Substitutions in a minibinder against Spirochaetota ribonuclease H

A binder for this site on ribonuclease H from Spirochaetota has to cover a chemically mixed surface, where aromatic rings lie among charged side chains and loops with exposed backbone. Burying the rings is generally favorable, but each polar group that loses its water needs a new partner.

Target sequence: MEKIIVYTDGGCWGNPGVGGWACVVIAEGEARELSGGEKLTTNNRMELTAAISALTAIYNTERFRNIPVLVNIDSQYVKNGITSWIHNWKKNGWKTAAKKPVLNQELWQKLDALNASLNVEWNWVKGHAGVEYNERCDQLCQMEMSKLK

Starting binder, 93 residues: SPEERRRAFEAIAEILDEIERGLLMILEGLDGIRSRLKRLAYALRRAGLRSEELERRIEEVEREVEEVRRRLAKVMALHEELKKAFEAFEAAQ

Structure prediction before any mutation:
């Protein structure tokens, strides 16, 4: 069974500042591009948004819901969250040590729900596999940020 | 006093949050640098300004940034262990 292949990218010219996100979803032999931007955001929020947007598009296409999804993403923030932090966040009711909401909680909750609803495999590589799609995501991201500058 | 102890625990929890926010800010900065290095390489390529020296220097900076990111990941993992240790200590009181 052929996997759905996803490439994502997020970026931000400030911290906070103008940000952009992009993804490429490859399914049924066709590549679909999604992108967007925000005037005041962070790089971490854009990385989350790119992944959420790709998985949402897949989820909303009913025939894709049972197809394995491979997400290629180069974000240490998303990696740490999905592989480690999220376990304690869920156990502790999404609160910090000082009992404040976890940073970006709503985005994390969306991503967690999508990750649970789909058959997602995360590929945290920075390698050259899919270079053209990684470059395309970067191009789209930069275009979105340029529109908002 | 019990009240003084409670305030101390709350103060310590706030410090743990401040440390975590600081670590996340560093991560944001490192990801931002990586994004700008990609943008630099792209701008040079699109302008036709090819240089083996510049490409090598960009790669060198990228490698060092990645090393810092790996070290930061270790520090963040240790901070998670610190938070767990504090939770256990607090629960035992």
């Amino acid at each position: 069974m052929e996997k759905i292949i996803v490439y994502t990218d997020g970026g931000c010219w400030g911290n906070p500042g103008v940000g952009g996100w992009a993804c490429v979803v490859i399914a049924e032999g066709e590549a679909r591009e999604l992108s967007g931007g925000e005037k005041l955001t962070t790089n971490n929020r854009m990385e989350l948004t790119a992944a959420i947007s790709a998985l949402t598009a897949i989820y909303n296409t009913e025939r894709f819901r049972n197809i394995p999804v491979l997400v290629n993403i180069d974000s240490q923030y998303v990696k740490n969250g999905i592989t480690s932090w999220i376990h304690n966040w869920k156990k502790n009711g999404w609160k910090t040590a000082a009992k404040k909401p976890v940073l970006n909680q709503e985005l994390w909750q969306k991503l967690d729900a999508l990750n649970a609803s789909l058959n997602v495999e995360w590929n945290w590589v920075k390698g050259h596999a899919g270079v053209e799609y990684n470059e395309r995501c970067d191009q789209l991201c930069q275009m979105e940020m340029s529109k908002l500058k | 006093s019990p009240e003084e102890r409670r305030r101390a625990f709350e103060a310590i929890a706030e410090i743990l949050d401040e440390i975590e926010r600081g670590l996340l800010m560093i991560l944001e900065g490192l990801d931002g640098i990586r994004s700008r290095l990609k943008r630099l390489a792209y701008a040079l390529r699109r302008a036709g300004l090819r240089s083996e020296e510049l490409e090598r220097r960009i790669e060198e900076v990228e490698r060092e940034v990645e090393e810092v990111r790996r070290r930061l990941a270790k520090v963040m993992a240790l901070h998670e262990e610190l938070k767990k240790a504090f939770e256990a200590f607090e629960a035992a009181q």

The structures and binding effects are computed predictions and may be mistaken. The binder meets the target with two helices, and each mutant is made from the best design so far and compared with it.

R34->Y, in binder helix 1, scores above the starting design. The arginine forms a salt bridge with target D74 and a hydrogen bond to its backbone. Tyrosine still rests against D74 but bonds to the backbone of target G127 instead. Binder E28 also gains a hydrogen bond to target N15, and binder D31 one to the backbone of target Y77, suggesting that the helix seats better overall. Y34 is carried forward.

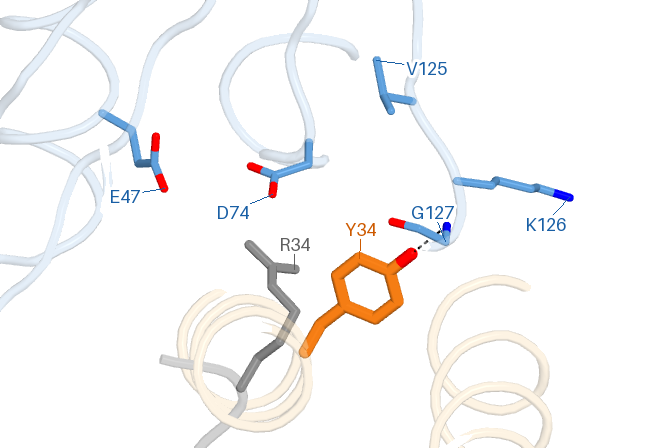
R34->Y beside target E47, D74, V125, K126 and G127, with the old side chain gray, the new one orange and target residues blue. Dashes in these pictures mark polar contacts in a single prediction; the text counts only contacts that most of the models share.

E14->Q/D31->N, both in helix 1, scores far below the best design so far. Binder E14 pairs with target K100, while binder D31 bonds to the backbone of target Q76 and Y77. Both acids become neutral amides. The mutant cannot be placed reliably on the target, so its contacts offer no explanation, and this comparison cannot separate the two substitutions.

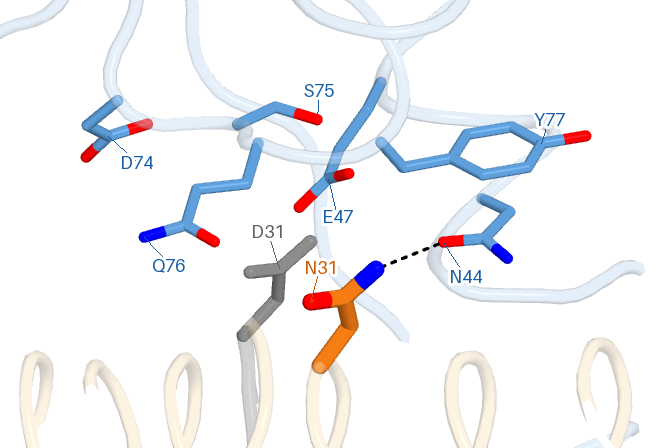
D31->N with target N44, E47, D74, S75, Q76 and Y77.

Y42->F, in helix 1, leaves predicted affinity about the same. Either ring lies against target V131, N134, E135 and D138, so the hydroxyl appears dispensable here. The substitution is set aside.

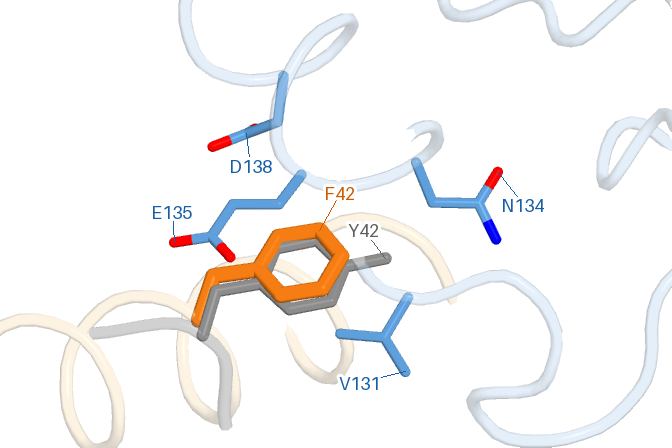
Y42->F with target V131, N134, E135 and D138.

R69->L, in helix 2, is expected to enhance affinity. Leucine gives up the arginine's hydrogen bond to target Q76 but stays in contact with Q76 and W124. A compact nonpolar side chain is probably cheaper to bury there than a flexible charged one. Binder K38 also acquires hydrogen bonds to the backbone of target V125 and G127. L69 is retained.

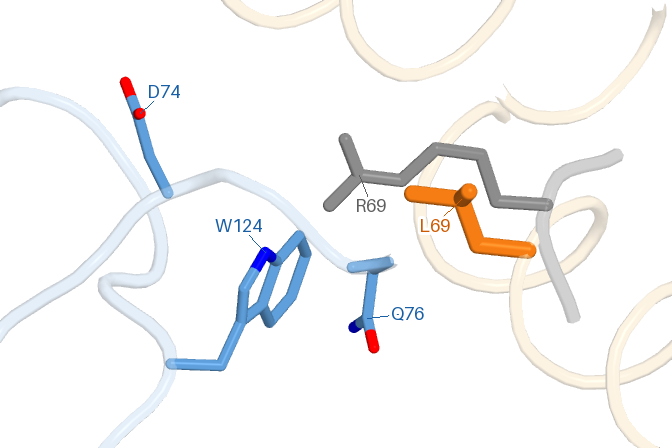
R69->L with target D74, Q76 and W124.

E14->Q alone scores level with the best design so far and is not kept. A hydrogen bond to target K100 replaces the salt bridge, and contact with target A98 lapses. This tolerance points to D31->N as the likelier cause of the earlier large drop, perhaps because a carboxylate accepts backbone hydrogen bonds better than an amide does.

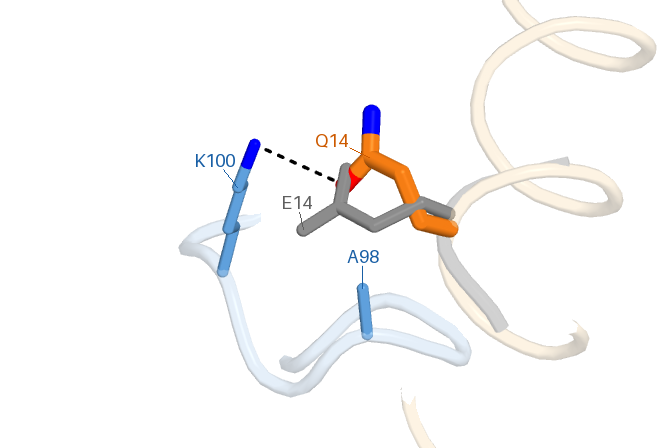
E14->Q with target A98 and K100.

V65->I, in helix 2, has no clear effect on predicted affinity. Neither side chain touches the target consistently, so the extra carbon seems to find nothing to cover in this setting. The design stays as it is.

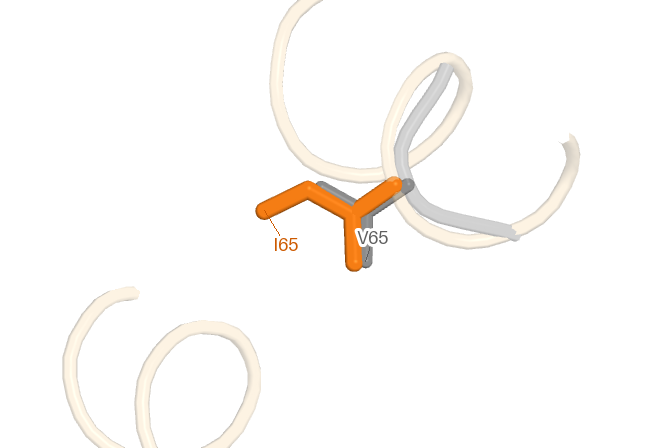
V65->I, with no target residue near enough to draw.

E55->P/K84->E, both in helix 2, scores about the same and is not adopted. Proline removes the hydrogen bond and packing between binder E55 and target H128. Glutamate at binder position 84 bonds to target N88, which the lysine only grazes. The loss and gain may cancel, or both may be small.

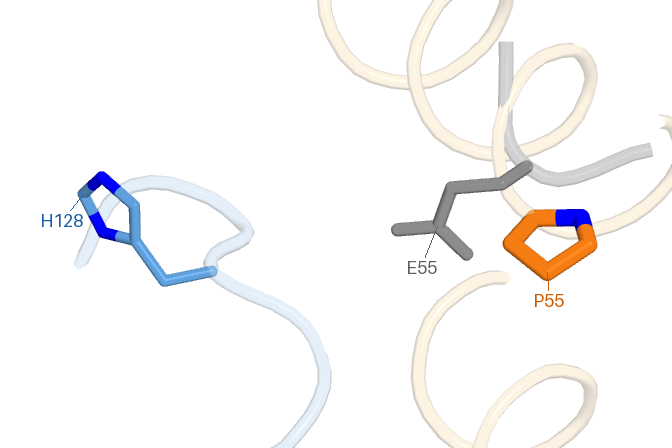
E55->P with target H128.

A41->G, in helix 1, makes little difference to expected affinity. Removing the methyl group leaves only a glancing contact with target H128, but binder I58 now meets that histidine and may compensate. Alanine remains.

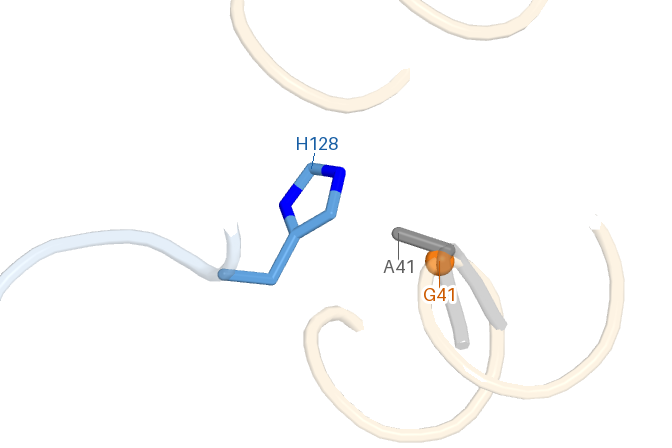
A41->G with target H128.

L44->A, in helix 1, scores on a par with the best design so far and is not taken up. Neither residue has a lasting target contact, which may explain the tolerance. Nearby, binder R39 trades its salt bridge with target D138 for a hydrogen bond to target Q142.

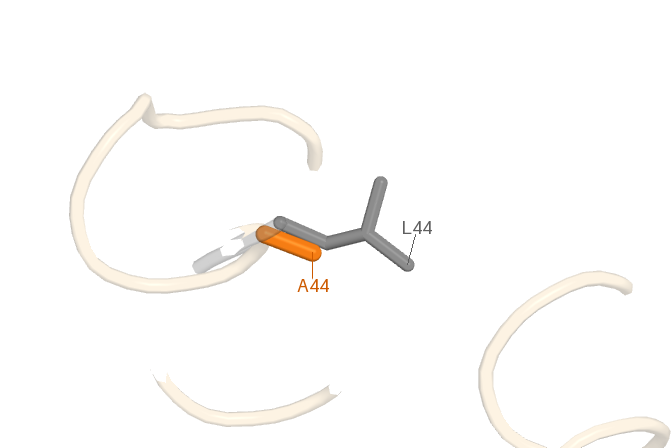
L44->A, with no target residue within drawing range.

K38->V/Y42->S, both in helix 1, is expected to reduce affinity. The lysine pairs with target D74 and bonds to the backbone of V125 and G127, whereas the short, uncharged valine reaches none of them. Serine bonds to target E135 but loses the tyrosine's contacts with target H128 and N134. Either substitution could account for the decline, and both are discarded.

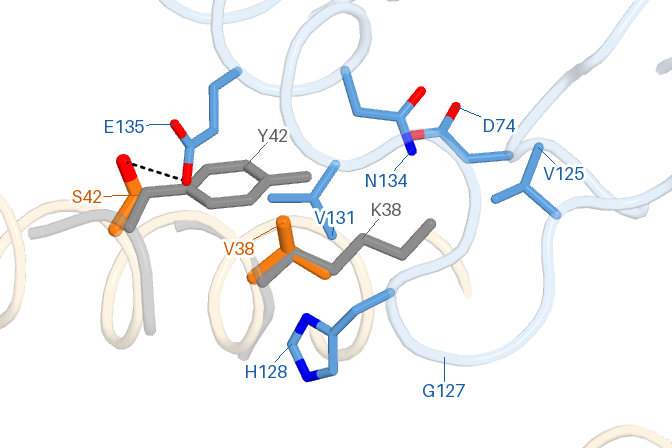
K38->V/Y42->S with target D74, V125, G127, H128, V131, N134 and E135.

Y42->F/V65->I scores above the best design so far. Phenylalanine gives up the tyrosine's hydrogen bond to target N134 and contact with H128, settling against V131, E132 and E135. Isoleucine now reaches target Q76 and W124. In addition, binder R45 bonds to target H128, and binder E62 meets target W124. Each substitution is neutral alone, although Y42->F is tested singly only before L69 is present. Together they may permit a small shift that improves the fit of both helices, and both are carried forward.

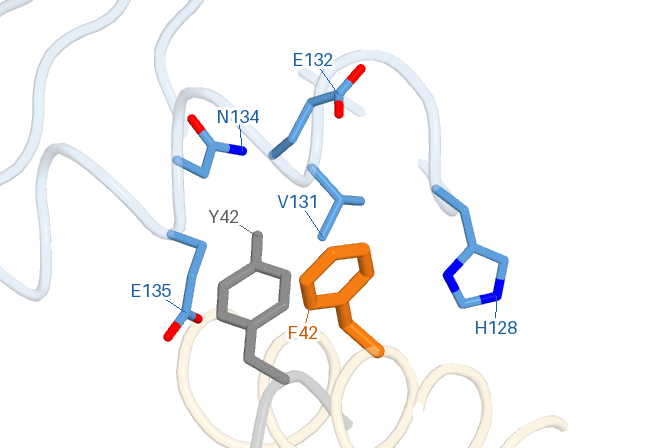
Y42->F with target H128, V131, E132, N134 and E135.

E28->K, in helix 1, scores below this updated design. The glutamate bonds to target N15 and to the backbone of N43 and N44. Lysine keeps the N15 bond and touches N44, but the backbone bonds disappear, plausibly because an ammonium group cannot accept them as a carboxylate can. E28 stays.

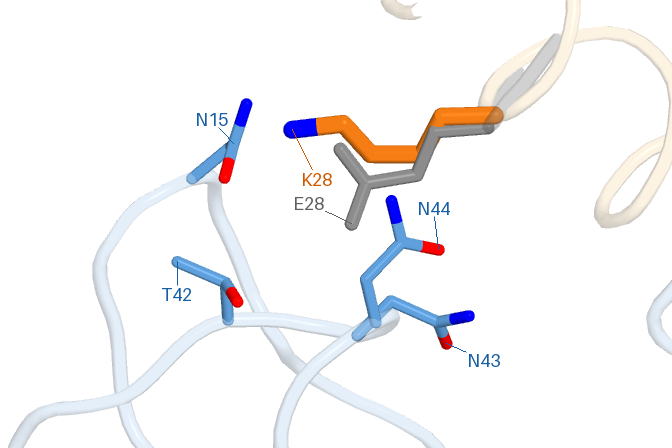
E28->K with target N15, T42, N43 and N44.

E55->Q is expected to reduce affinity and is dropped. Despite its similar size, glutamine does not maintain the glutamate's hydrogen bond to target H128, and binder R45 also leaves that histidine. The acid may help organize this group of contacts. That role could have been absent in the neutral E55->P/K84->E mutant, which predates the bond from R45 to H128.

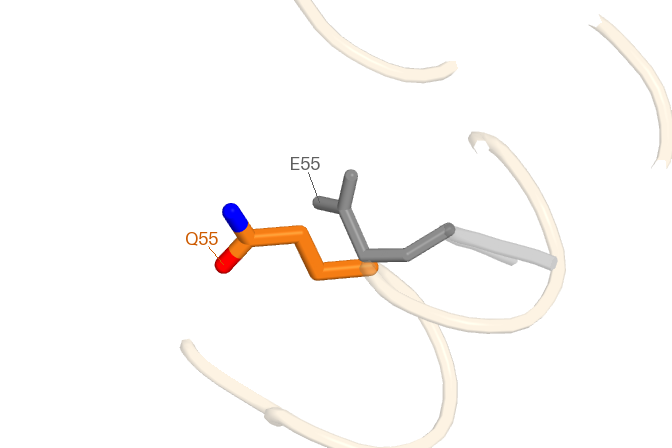
E55->Q, with the old binder laid onto the new pose and no target residue close enough to draw.

R39->Y, in helix 1, scores far below the best design so far. Tyrosine still touches target D138 but cannot replace the arginine's salt bridge. Binder F42 also loses target V131 and E132, and binder R45 loses its bond to target H128. Since L44->A gives up the same salt bridge without penalty, this wider disturbance probably contributes to the drop. Arginine is kept.

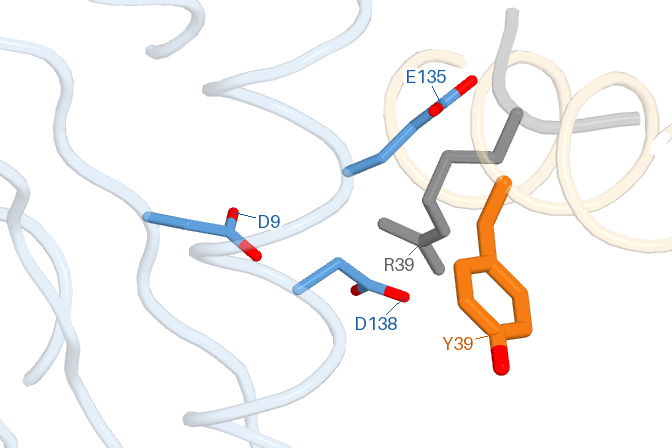
R39->Y with target D9, E135 and D138.

R45->M/L69->E, spanning both helices, is expected to reduce affinity greatly. Methionine loses the arginine's hold on target H128, and the bond from binder E55 to that histidine goes too. Glutamate at position 69 bonds to target Q76 and N80 but lacks the leucine's contact with W85. Releasing the histidine and burying a charge are both plausible costs, and neither substitution is kept.

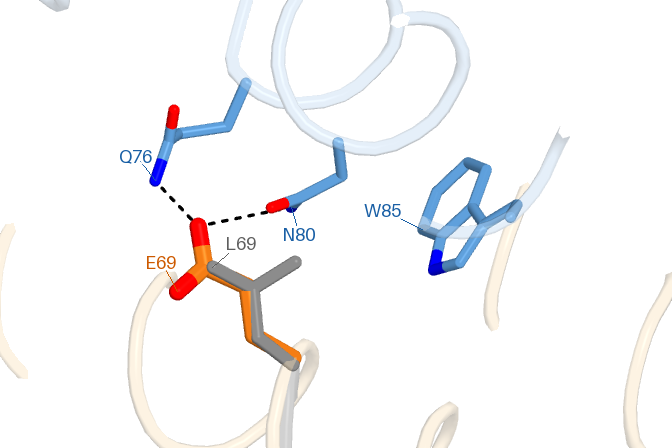
L69->E with target Q76, N80 and W85.

E14->L/E62->Y, also one in each helix, scores far below the best design so far and is discarded. Leucine keeps contact with target A98 but forfeits the salt bridge to K100. Position 62 moves from target W124 to G127 and H128, bonding to the latter's backbone, while binder K38, R39 and F42 each lose a contact. Given the tolerance for E14->Q, crowding of this loop by tyrosine seems the likelier cause, though it is not tested alone.

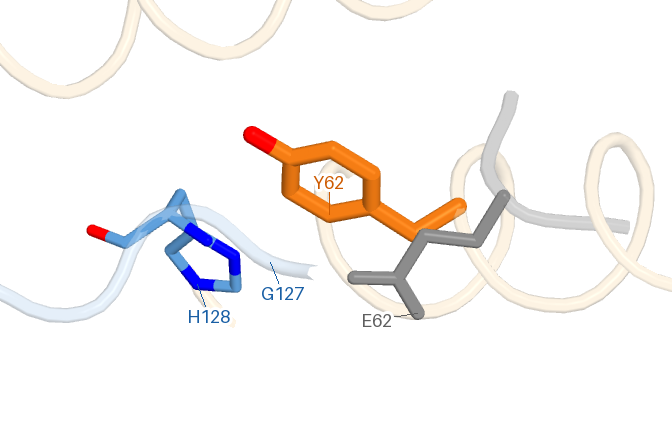
E62->Y with target G127 and H128, the old binder laid onto the new pose.

E55->P alone scores below the best design so far and is not retained. As with glutamine, both position 55 and binder R45 lose target H128, and proline may also strain the helix. The neutral result of the earlier double mutant could reflect compensation by K84->E, or a design that did not yet rely on R45 reaching the histidine.

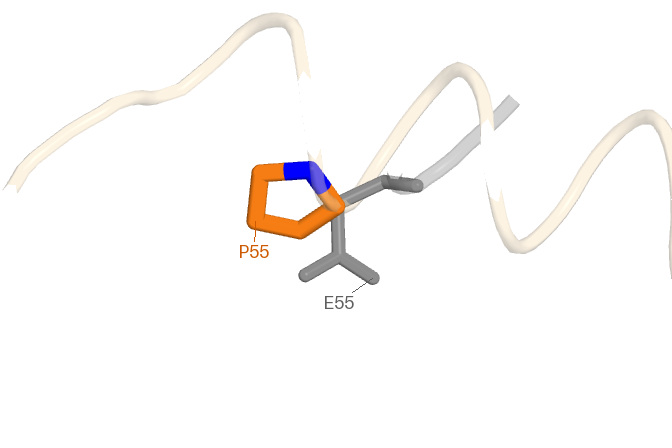
E55->P, with the old binder overlaid on the new pose and no target residue near enough to show.

The best design overall is R34->Y/Y42->F/V65->I/R69->L. It scores far above the start, and its interface is predicted with confidence.

Final sequence: SPEERRRAFEAIAEILDEIERGLLMILEGLDGIYSRLKRLAFALRRAGLRSEELERRIEEVEREIEEVLRRLAKVMALHEELKKAFEAFEAAQ

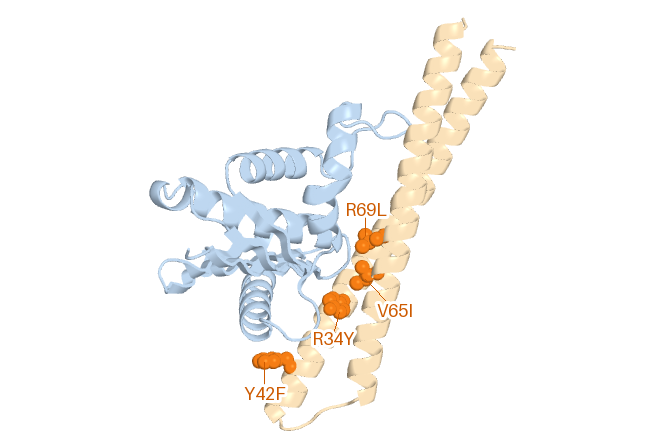
The final complex, with the target pale blue, the binder pale orange and the side chains that differ from the start as orange spheres.

The predictions favor a binder that combines nonpolar packing with well-placed charges. On helix 1, they favor tyrosine at 34 against target W124 and the G127 backbone, and an aromatic ring at 42 beside target V131 and E135. On helix 2, they favor leucine at 69 near target Q76 and W85, and isoleucine at 65 near Q76 and W124, the latter helping only alongside binder F42. Binder D17, L24, L27 and M76 also line the interface but are never varied.

The preferred polar side chains are acids at binder 28 and 31, facing target backbone, and glutamate at 55 with arginine at 45 around target H128. Long basic side chains at binder 38 and 39 meet target D74 and D138, respectively. The evidence for 31, 38 and 45 comes only from double mutants. The predictions disfavor reversing the charge at 28, putting tyrosine at 39 and removing the acid at 55 once R45 engages the histidine. Less certainly, they also disfavor a bulky ring at 62 or an acid at 69.